A tryptophan set in a loop, between a proline and a leucine, is the most distinctive residue of the site examined here on the saccharopine dehydrogenase related protein from Pediococcus argentinicus. A 70-residue minibinder is varied against this site, and each round applies one or more replacements to the running best. Nothing here is measured in an assay: the structures and all effects on binding are a model's predictions.

Target sequence: MMTNVLIIGATGGMGTFTTQNLLKETDYKITVFVRTPSKLPTDISENDRVTVVQGDATKVVELKSAMDNQDIVYANLGPWLKTEMANSIIEAMRQKELHRLIWIGCLGVDDEVPGKFGEWNKETLVPDGYLATETGAVRLIEASDLNYTIIRPSWLSDEDEVDYEVTRQGDLLTGTEVSRKSVADFVTKLIQDPNQHEKESIGLNKPGTDGDKPSWY

Starting binder sequence: MEERYEIKTFIDEEKGITIIIAVNVDTGKVYAYIIEKGKPPFMVPFKKPVNLEEVKDVDDAYDLAEELFY

Predicted complex (target, then binder):
């Protein structure tokens, strides 16, 4: 039986790398749901196993048009209208009887980032906006009936590496950085073994990066 | 020494979203402001280099913000 994967937000770095990894490592059929199809790399947009759907993740009807015969939904979306997009995805998945969701969140939504790094993180992410928006979306997903995994990456780098460690919900997250390729590797492996981390929130960081802030700041 | 910024503003009137991308031309640091109608605005600094001449409309701005955040 062939696995069908819906990727919402495939033009972002992690979404692109995840799509490319799945095409390389599996025979899965992939649907990519994107606002701007012309931004997709041609190795994705022209691949025979890829279906491209243009749409707006705040619109339930548009999401549903991409949700026929899907097994797993992976969402990696920008921070605008984040709670609206979470609500729309939850409702579209409910209507299409889809259950498995992998959601990219961010560090700090569980107050798990301690000490000076936690203080720096809150000050840098302007107090009333970004972290609150990301937290609101995560709480909607946690309250839903979906079989979710939430991923909380540390600050994202573009280093050409796969090097990460996992922290569980309830553990402190102290590593300050992780590459986009590392997060994509974790997601790619999770999609291939989707019974892992059901209804969990997983932190991801590069080992050896504990500090007060990411190294490039 | 005064820092200099290259700034572009993009407005999605339908959704009530404004995206402001500011590039410090001396350091190359990028800041993204997201303003959603009825919500507190927020700004996040980024390391990633940005060519603002390639950001021509609000759809480009959404795509750029997605690359900066994720």
């Amino acid at each position: 039986m062939m696995t069908n994967v819906l990727i919402i937000g495939a033009t972002g770095g992690m979404g692109t790398f995840t799509t490319q990894n799945l095409l390389k490592e599996t025979d899965y059929k992939i649907t990519v749901f994107v606002r701007t199809p012309s931004k997709l790399p041609t190795d994705i947009s022209e691949n025979d196993r890829v279906t491209v759907v243009q749409g707006d993740a705040t619109k339930v009807v548009e999401l549903k048009s991409a949700m026929d015969n899907q097994d797993i939904v992976y969402a990696n979306l920008g921070p605008w209208l984040k709670t609206e997009m979470a609500n729309s995805i939850i409702e579209a998945m409910r209507q299409k009887e889809l259950h498995r969701l992998i959601w990219i969140g961010c560090l700090g939504v569980d107050d798990e980032v301690p000490g000076k790094f936690g203080e720096w993180n809150k000050e840098t992410l302007v107090p009333d906006g970004y972290l609150a928006t990301e937290t609101g979306a995560v709480r909607l997903i946690e309250a839903s009936d979906l079989n979710y995994t939430i991923i909380r990456p540390s600050w994202l780098s573009d280093e050409d590496e796969v090097d990460y460690e996992v922290t569980r919900q309830g553990d402190l997250l102290t590593g300050t950085e992780v590459s986009r390729k590392s997060v994509a590797d974790f997601v790619t492996k999770l999609i291939q073994d989707p019974n892992q981390h059901e209804k969990e929130s997983i932190g991801l960081n590069k080992p050896g990066t504990d500090g007060d802030k990411p190294s490039w700041y | 020494m005064e820092e200099r910024y290259e700034i572009k503003t993009f407005i999605d009137e339908e959704k009530g979203i404004t995206i402001i991308i500011a590039v410090n031309v001396d350091t190359g640091k990028v800041y993204a402001y997201i303003i959603e109608k009825g919500k507190p605005p927020f700004m996040v600094p980024f390391k990633k280099p940005v060519n603002l001449e390639e950001v021509k409309d609000v759809d480009d701005a959404y795509d750029l913000a997605e690359e900066l955040f994720y």

In the starting model, binder Ile17, Glu36, Tyr62 and Ala65 surround that tryptophan, target Trp80. The binder's fourth strand runs past target Tyr130, its helix faces target Arg35 and Lys39, and its C-terminal residue reaches target Met14 and Asn76.

## Round 1: Y70N

Replacing the binder's C-terminal tyrosine with asparagine is expected to help greatly. Tyr70 lies against target Met14, Asn76, Leu77, Gly78 and Ile104 and hydrogen-bonds to target Lys82 and Glu134. Asn70 gives up much of this, but stays against Asn76, keeps the main-chain hydrogen bonds to target Met14 and Arg180, and adds a bond to the backbone of Leu77. Elsewhere, binder Lys15 gains a hydrogen bond to target Thr58.

A small amide that can pair with the target's backbone probably fits this spot better than a bulky ring. Y70N is carried forward.

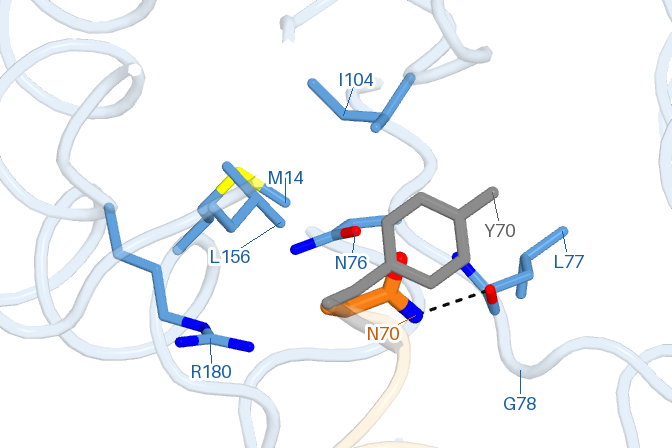
Y70N near target Met14, Asn76, Leu77 and Arg180, with the old side chain in gray, the new one in orange and target residues in blue. Dashes in these pictures mark polar contacts in a single prediction; only those that persist from model to model count as bonds in the text.

## Round 2: E67K

A charge reversal in the binder's helix, E67K, is expected to help. Glu67 engages the target only through a main-chain hydrogen bond to Arg180. Lys67 keeps it and also bonds to the backbone of target Thr11. Binder Asn70 gains a main-chain bond with target Gly13, while a few contacts lapse, including the hydrogen bond from binder Asp63 to target Thr36.

Unlike glutamate, lysine can donate a hydrogen bond to a backbone carbonyl, which may explain its advantage beside this glycine-rich target loop. The running best now carries Y70N and E67K.

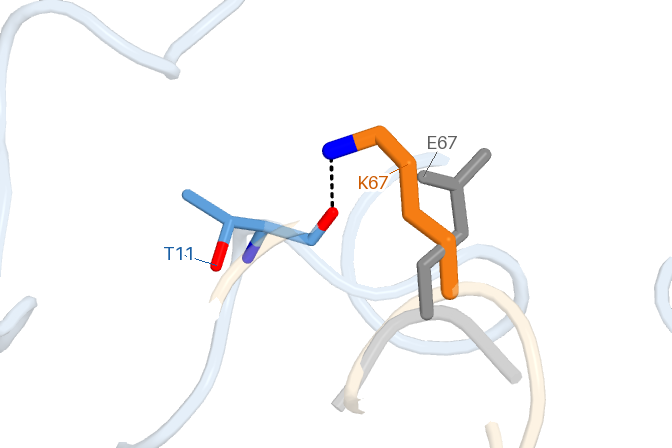
E67K beside target Thr11.

## Round 3: K47P

Proline in place of Lys47, in the loop after the binder's fourth strand, is expected to hurt badly. The lysine rests against target Trp216, whereas the proline makes no lasting contact with the target. Binder Val44 also loses target Trp155, binder Lys67 loses its bond to target Thr11, and binder Asn70 no longer nestles against target Met14.

These scattered losses suggest that proline's constrained backbone shifts how the binder sits, besides removing a chain that can lie along an indole ring. The replacement is dropped.

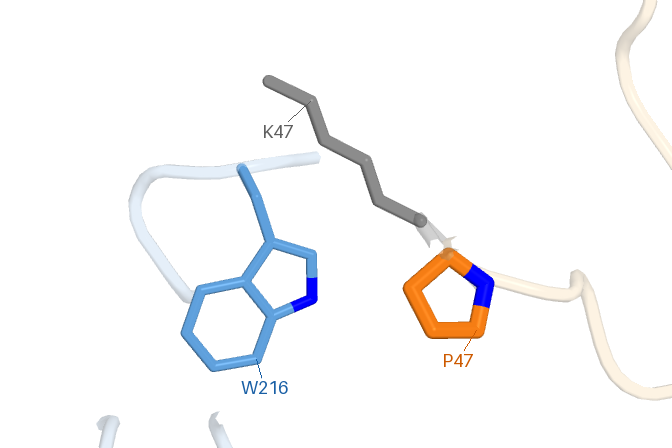
K47P beside target Trp216.

## Round 4: I17K

I17K puts a charge on the binder's second strand and is expected to hurt considerably. Ile17 makes nonpolar contact with target Trp80 and Leu81. Lys17 still touches Leu81, hydrogen-bonds to the backbone of Trp80 and forms a salt bridge with target Glu84. Although some neighbours gain contacts, binder Glu36 loses its hold on Trp80 and the Leu81 backbone, and binder Lys39 loses its own bridge to Glu84.

The new lysine seems to compete with an existing polar arrangement, and it may also be costly to shield from water. The running best keeps Ile17.

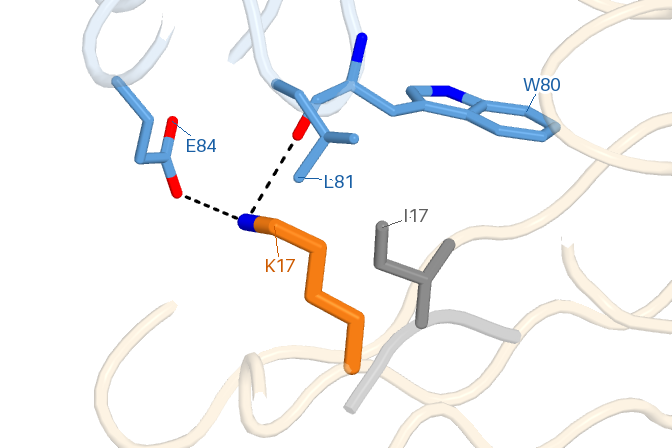
I17K with target Trp80, Leu81 and Glu84.

## Round 5: K39Y

Tyrosine at binder loop position 39 is expected to hurt. The original lysine forms a salt bridge with target Glu84, while the tyrosine only grazes target Thr83. Binder Glu36 picks up contact with target Leu81.

Loss of the charge pair is the likely cause, especially since the lysine may offset repulsion between binder Glu36 and target Glu84. The lysine stays.

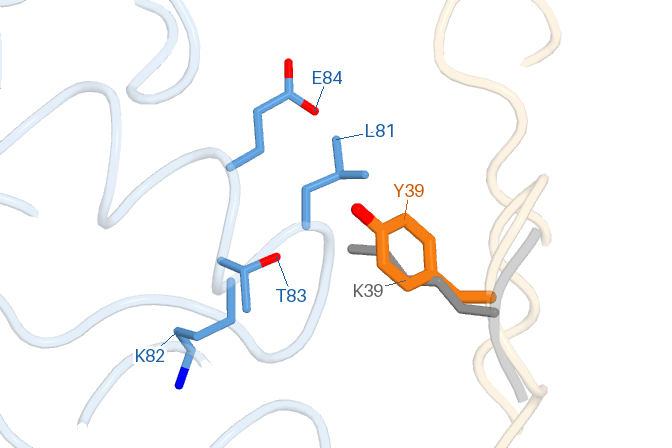
K39Y near target Leu81, Lys82, Thr83 and Glu84.

## Round 6: F42Q

On the binder's fourth strand, F42Q is expected to make little difference. Phe42 sits against target Pro79, Gly129 and Tyr130. Gln42 retains the contacts with Gly129 and Tyr130, reaches target Thr133 and hydrogen-bonds to the backbone of Pro79. The main chain of binder Phe46 also gains a bond to target Tyr217.

The new polar contacts may roughly repay the loss of the aromatic ring. The running best is unchanged.

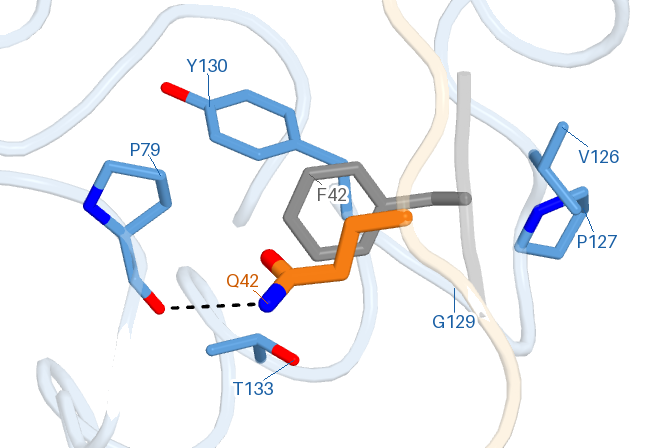
F42Q with target Pro79, Gly129, Tyr130 and Thr133.

## Round 7: K15N

The binder loop replacement K15N is expected neither to help nor to hurt. Lys15 forms a salt bridge with target Asp56, hydrogen-bonds to target Thr58 and touches target Leu81, but it also lies near the positive charge of target Lys59. Asn15 keeps only the Leu81 contact.

Attraction and repulsion disappear together, and the effects plausibly cancel. The replacement is not adopted.

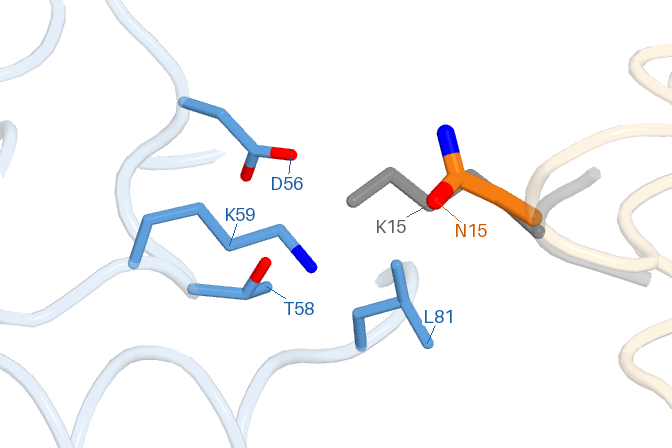
K15N with target Asp56, Thr58, Lys59 and Leu81.

## Round 8: I17V

Shortening binder Ile17 to valine is expected to leave binding about the same. The isoleucine touches target Trp80 and Leu81, and the valine reaches only Leu81. In the helix, binder Asp63 regains a salt bridge with target Arg35 and a hydrogen bond to target Thr36.

Direct contact between this position and Trp80 thus appears dispensable, which points to lysine's charge or its effect on neighbours as the trouble in round 4. The running best stays as it is.

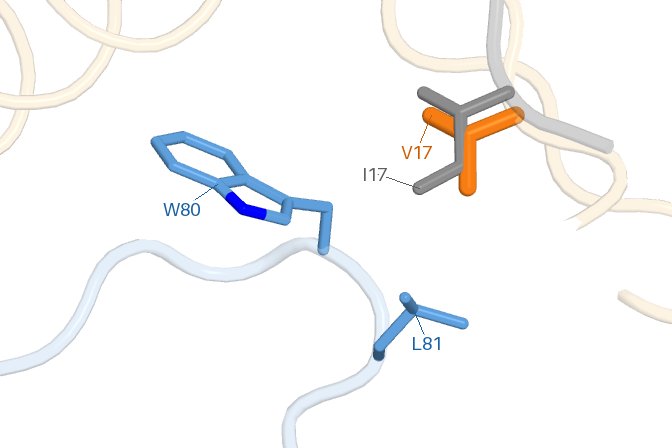
I17V beside target Trp80 and Leu81.

## Round 9: I17F, D59V and E66A

Together, I17F on the binder's second strand and D59V and E66A in its helix are expected to hurt severely. In the running best, Ile17 touches target Trp80 and Leu81, Asp59 pairs with target Arg35, and Glu66 hydrogen-bonds to target Thr11 while lying against Gly12. The variant cannot be placed reliably on the target, so its contacts are unknown.

Crowding by the phenylalanine or removal of the helix's acidic groups could be responsible, but the effects cannot be separated. None of these replacements is kept.

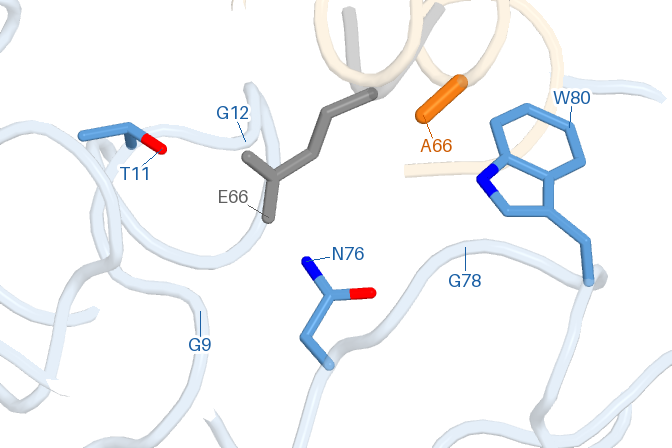
E66A near target Thr11, Gly12 and Trp80.

## Round 10: D60E, Y62W and E66R

The helix replacements D60E, Y62W and E66R are expected to hurt greatly as a set. Beforehand, binder Asp60 forms a salt bridge with target Lys39, binder Tyr62 lies against target Arg35 and Trp80, and binder Glu66 meets target Thr11 and Gly12. No trustworthy bound arrangement emerges for the variant.

Every new side chain is larger, and the arginine brings positive charge toward a basic part of the target, so crowding and repulsion are both possible. The set is discarded.

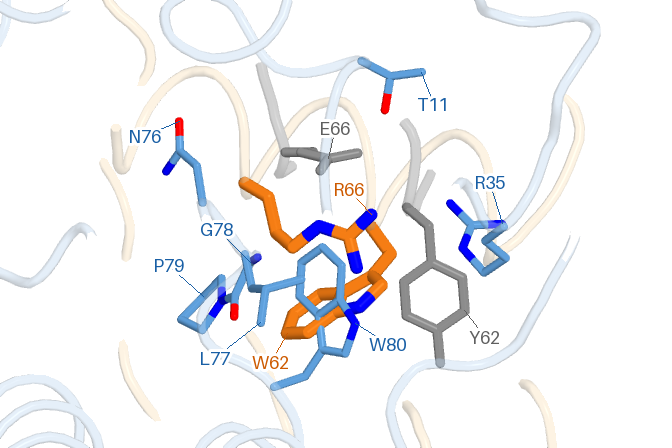
E66R and Y62W, with the variant laid onto the earlier design's pose, near target Thr11, Arg35 and Trp80.

## Round 11: K47N

Asparagine at binder loop position 47 is expected to have essentially no effect. Like the lysine, it rests against target Trp216, and binder Ile34 gains contact with target Pro79.

A positive charge therefore seems unnecessary here. The penalty for proline in round 3 more likely reflects backbone restriction or the lost Trp216 contact. The running best retains Lys47.

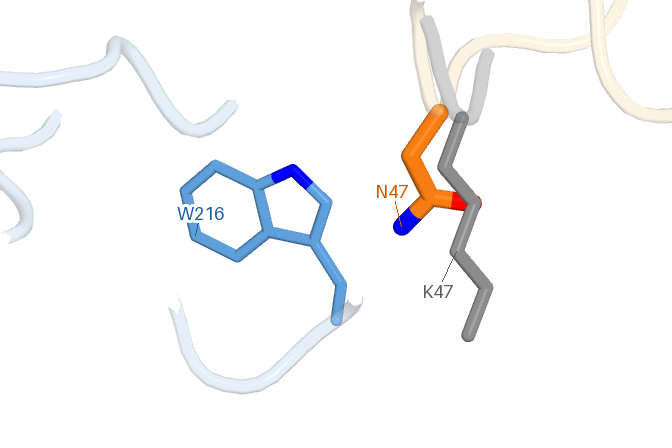
K47N beside target Trp216.

## Round 12: D60R, E66Q and F69W

Combining D60R, E66Q and F69W in the binder's helix is expected to hurt substantially. In the running best, Asp60 pairs with target Lys39, Glu66 bonds to target Thr11, and Phe69 fits against target Pro79 and Tyr130. The variant's position on the target is too uncertain for new contacts to be assigned.

Arginine could repel target Lys39, and tryptophan could overfill the space that holds the phenylalanine, but neither idea is tested alone. The running best is unaltered.

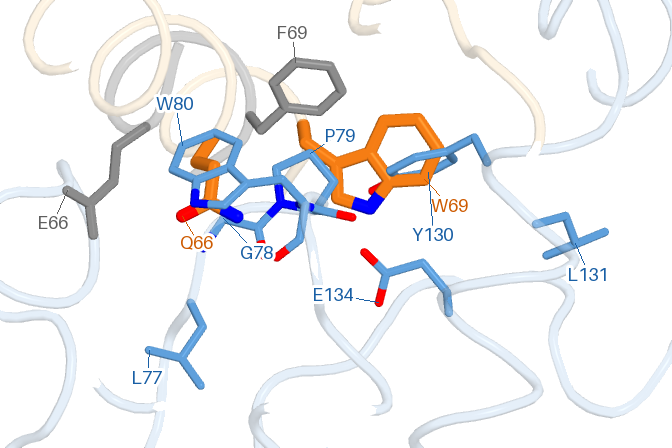
F69W and E66Q, with the variant laid onto the earlier design's pose, near target Pro79, Trp80 and Tyr130.

## Round 13: K48D

Reversing the charge at binder loop position 48 is expected to hurt a great deal. Lys48 forms a salt bridge with target Asp158 and lies near the like charge of target Arg180. Asp48 inverts this, pairing with Arg180 while sitting close to Asp158. Binder Lys67 also loses its bond to the backbone of target Thr11.

The exchange of partners does not by itself explain so large a penalty. One possibility is that the aspartate disturbs Arg180, which also holds the main chain at the binder's C-terminal end. Lys48 is retained.

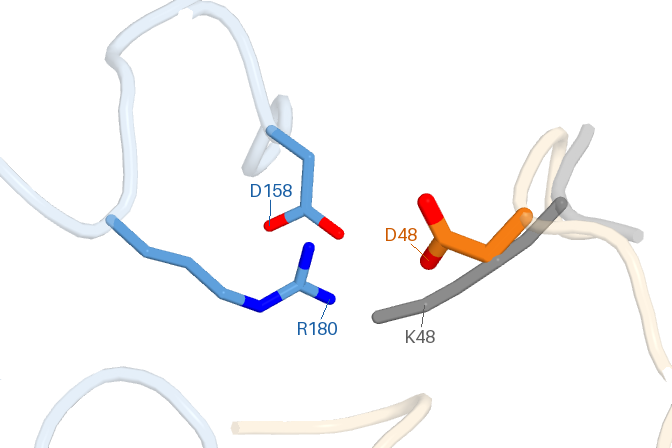
K48D with target Asp158 and Arg180.

## Round 14: N70D

At the binder's C-terminus, N70D is expected to hurt sharply. Asn70 hydrogen-bonds to target Asn76 and the backbone of target Leu77, while its main chain bonds to target Gly13, Met14 and Arg180. With aspartate, the model finds no dependable placement for the binder.

The two side chains are nearly the same size, so chemistry is the probable cause. Aspartate lacks the amide's hydrogen-bond donor and adds a negative charge beside the terminal carboxylate. Asn70 stays.

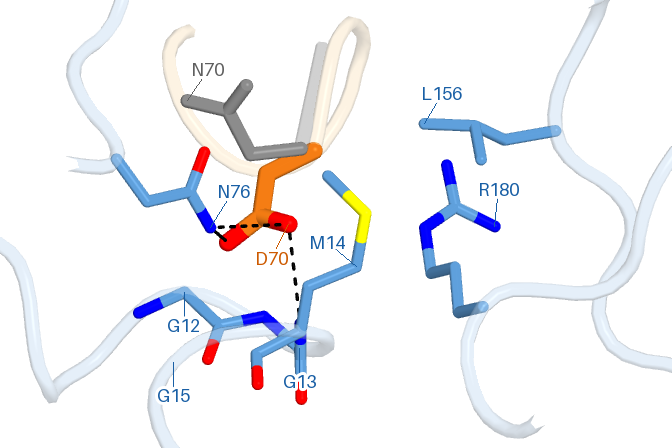
N70D near target Gly13, Met14, Asn76 and Arg180.

## Round 15: K15H, I17V and L64V

K15H in a binder loop, I17V on the second strand and L64V in the helix are jointly expected to help. His15 hydrogen-bonds to target Asp56 in place of the lysine's salt bridge and stays against target Leu81, without the bond to target Thr58 or the repulsion from target Lys59. Val17 keeps Leu81 and gives up target Trp80. Neither leucine nor valine at position 64 contacts the target consistently.

Binder Glu14 now pairs with target Lys59, although it also approaches the like charge of Asp56. Binder Phe69 gains contact with Trp80, and binder Glu66 loses its bond to target Thr11. Since I17V alone is neutral, the benefit presumably comes from the other replacements or from the combination. All three are carried forward.

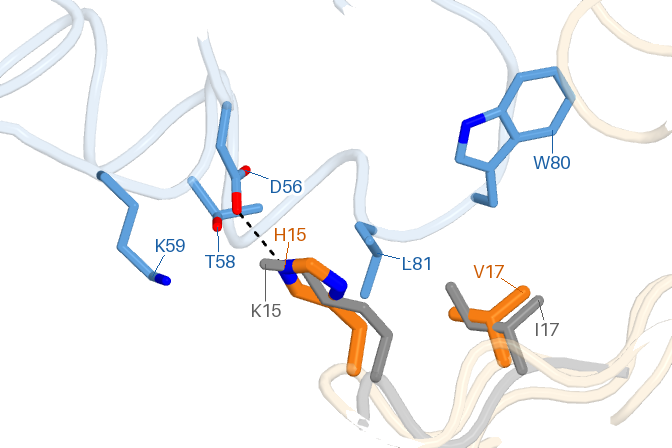
K15H and I17V with target Asp56, Thr58, Lys59, Trp80 and Leu81.

## The resulting design

The best design overall carries K15H, I17V, L64V, E67K and Y70N. It is predicted to bind far better than the starting design, and its interface is modelled with confidence.

Final binder sequence: MEERYEIKTFIDEEHGVTIIIAVNVDTGKVYAYIIEKGKPPFMVPFKKPVNLEEVKDVDDAYDVAEKLFN

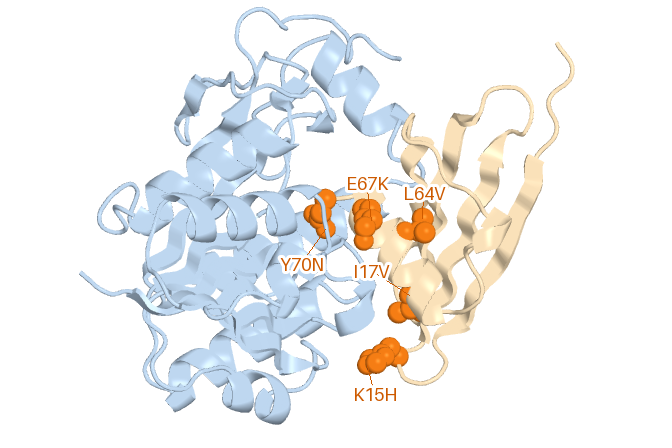
The whole final complex, with the target in pale blue, the binder in pale orange and the side chains that differ from the start as orange spheres.

## What this target wants from a binder

The predictions most clearly favor a small, neutral amide at binder position 70, able to hydrogen-bond to target Asn76 and the Leu77 backbone while its main chain meets target Gly13, Met14 and Arg180. Tyrosine and aspartate both fare much worse there. Lysine is favored over the alternatives tried at binder position 67, by the backbone of target Thr11, at position 48, opposite target Asp158, and at position 39, opposite target Glu84.

Around target Trp80 and Leu81, the favored design has a modest nonpolar side chain at binder position 17 and retains Glu36, Tyr62 and Phe69. Histidine at binder position 15 is supported only as part of a combination. Binder position 42 accepts phenylalanine or glutamine against target Tyr130, and position 47 accepts lysine or asparagine against target Trp216.

The predictions argue against lysine at binder position 17, tyrosine at 39, proline at 47 and aspartate at 48 or 70. They also favor leaving the acidic face of the helix intact: every combination that changes binder Glu66 along with Asp59 or Asp60 and introduces a bulkier aromatic residue fares far worse, although no single replacement in those sets can be blamed.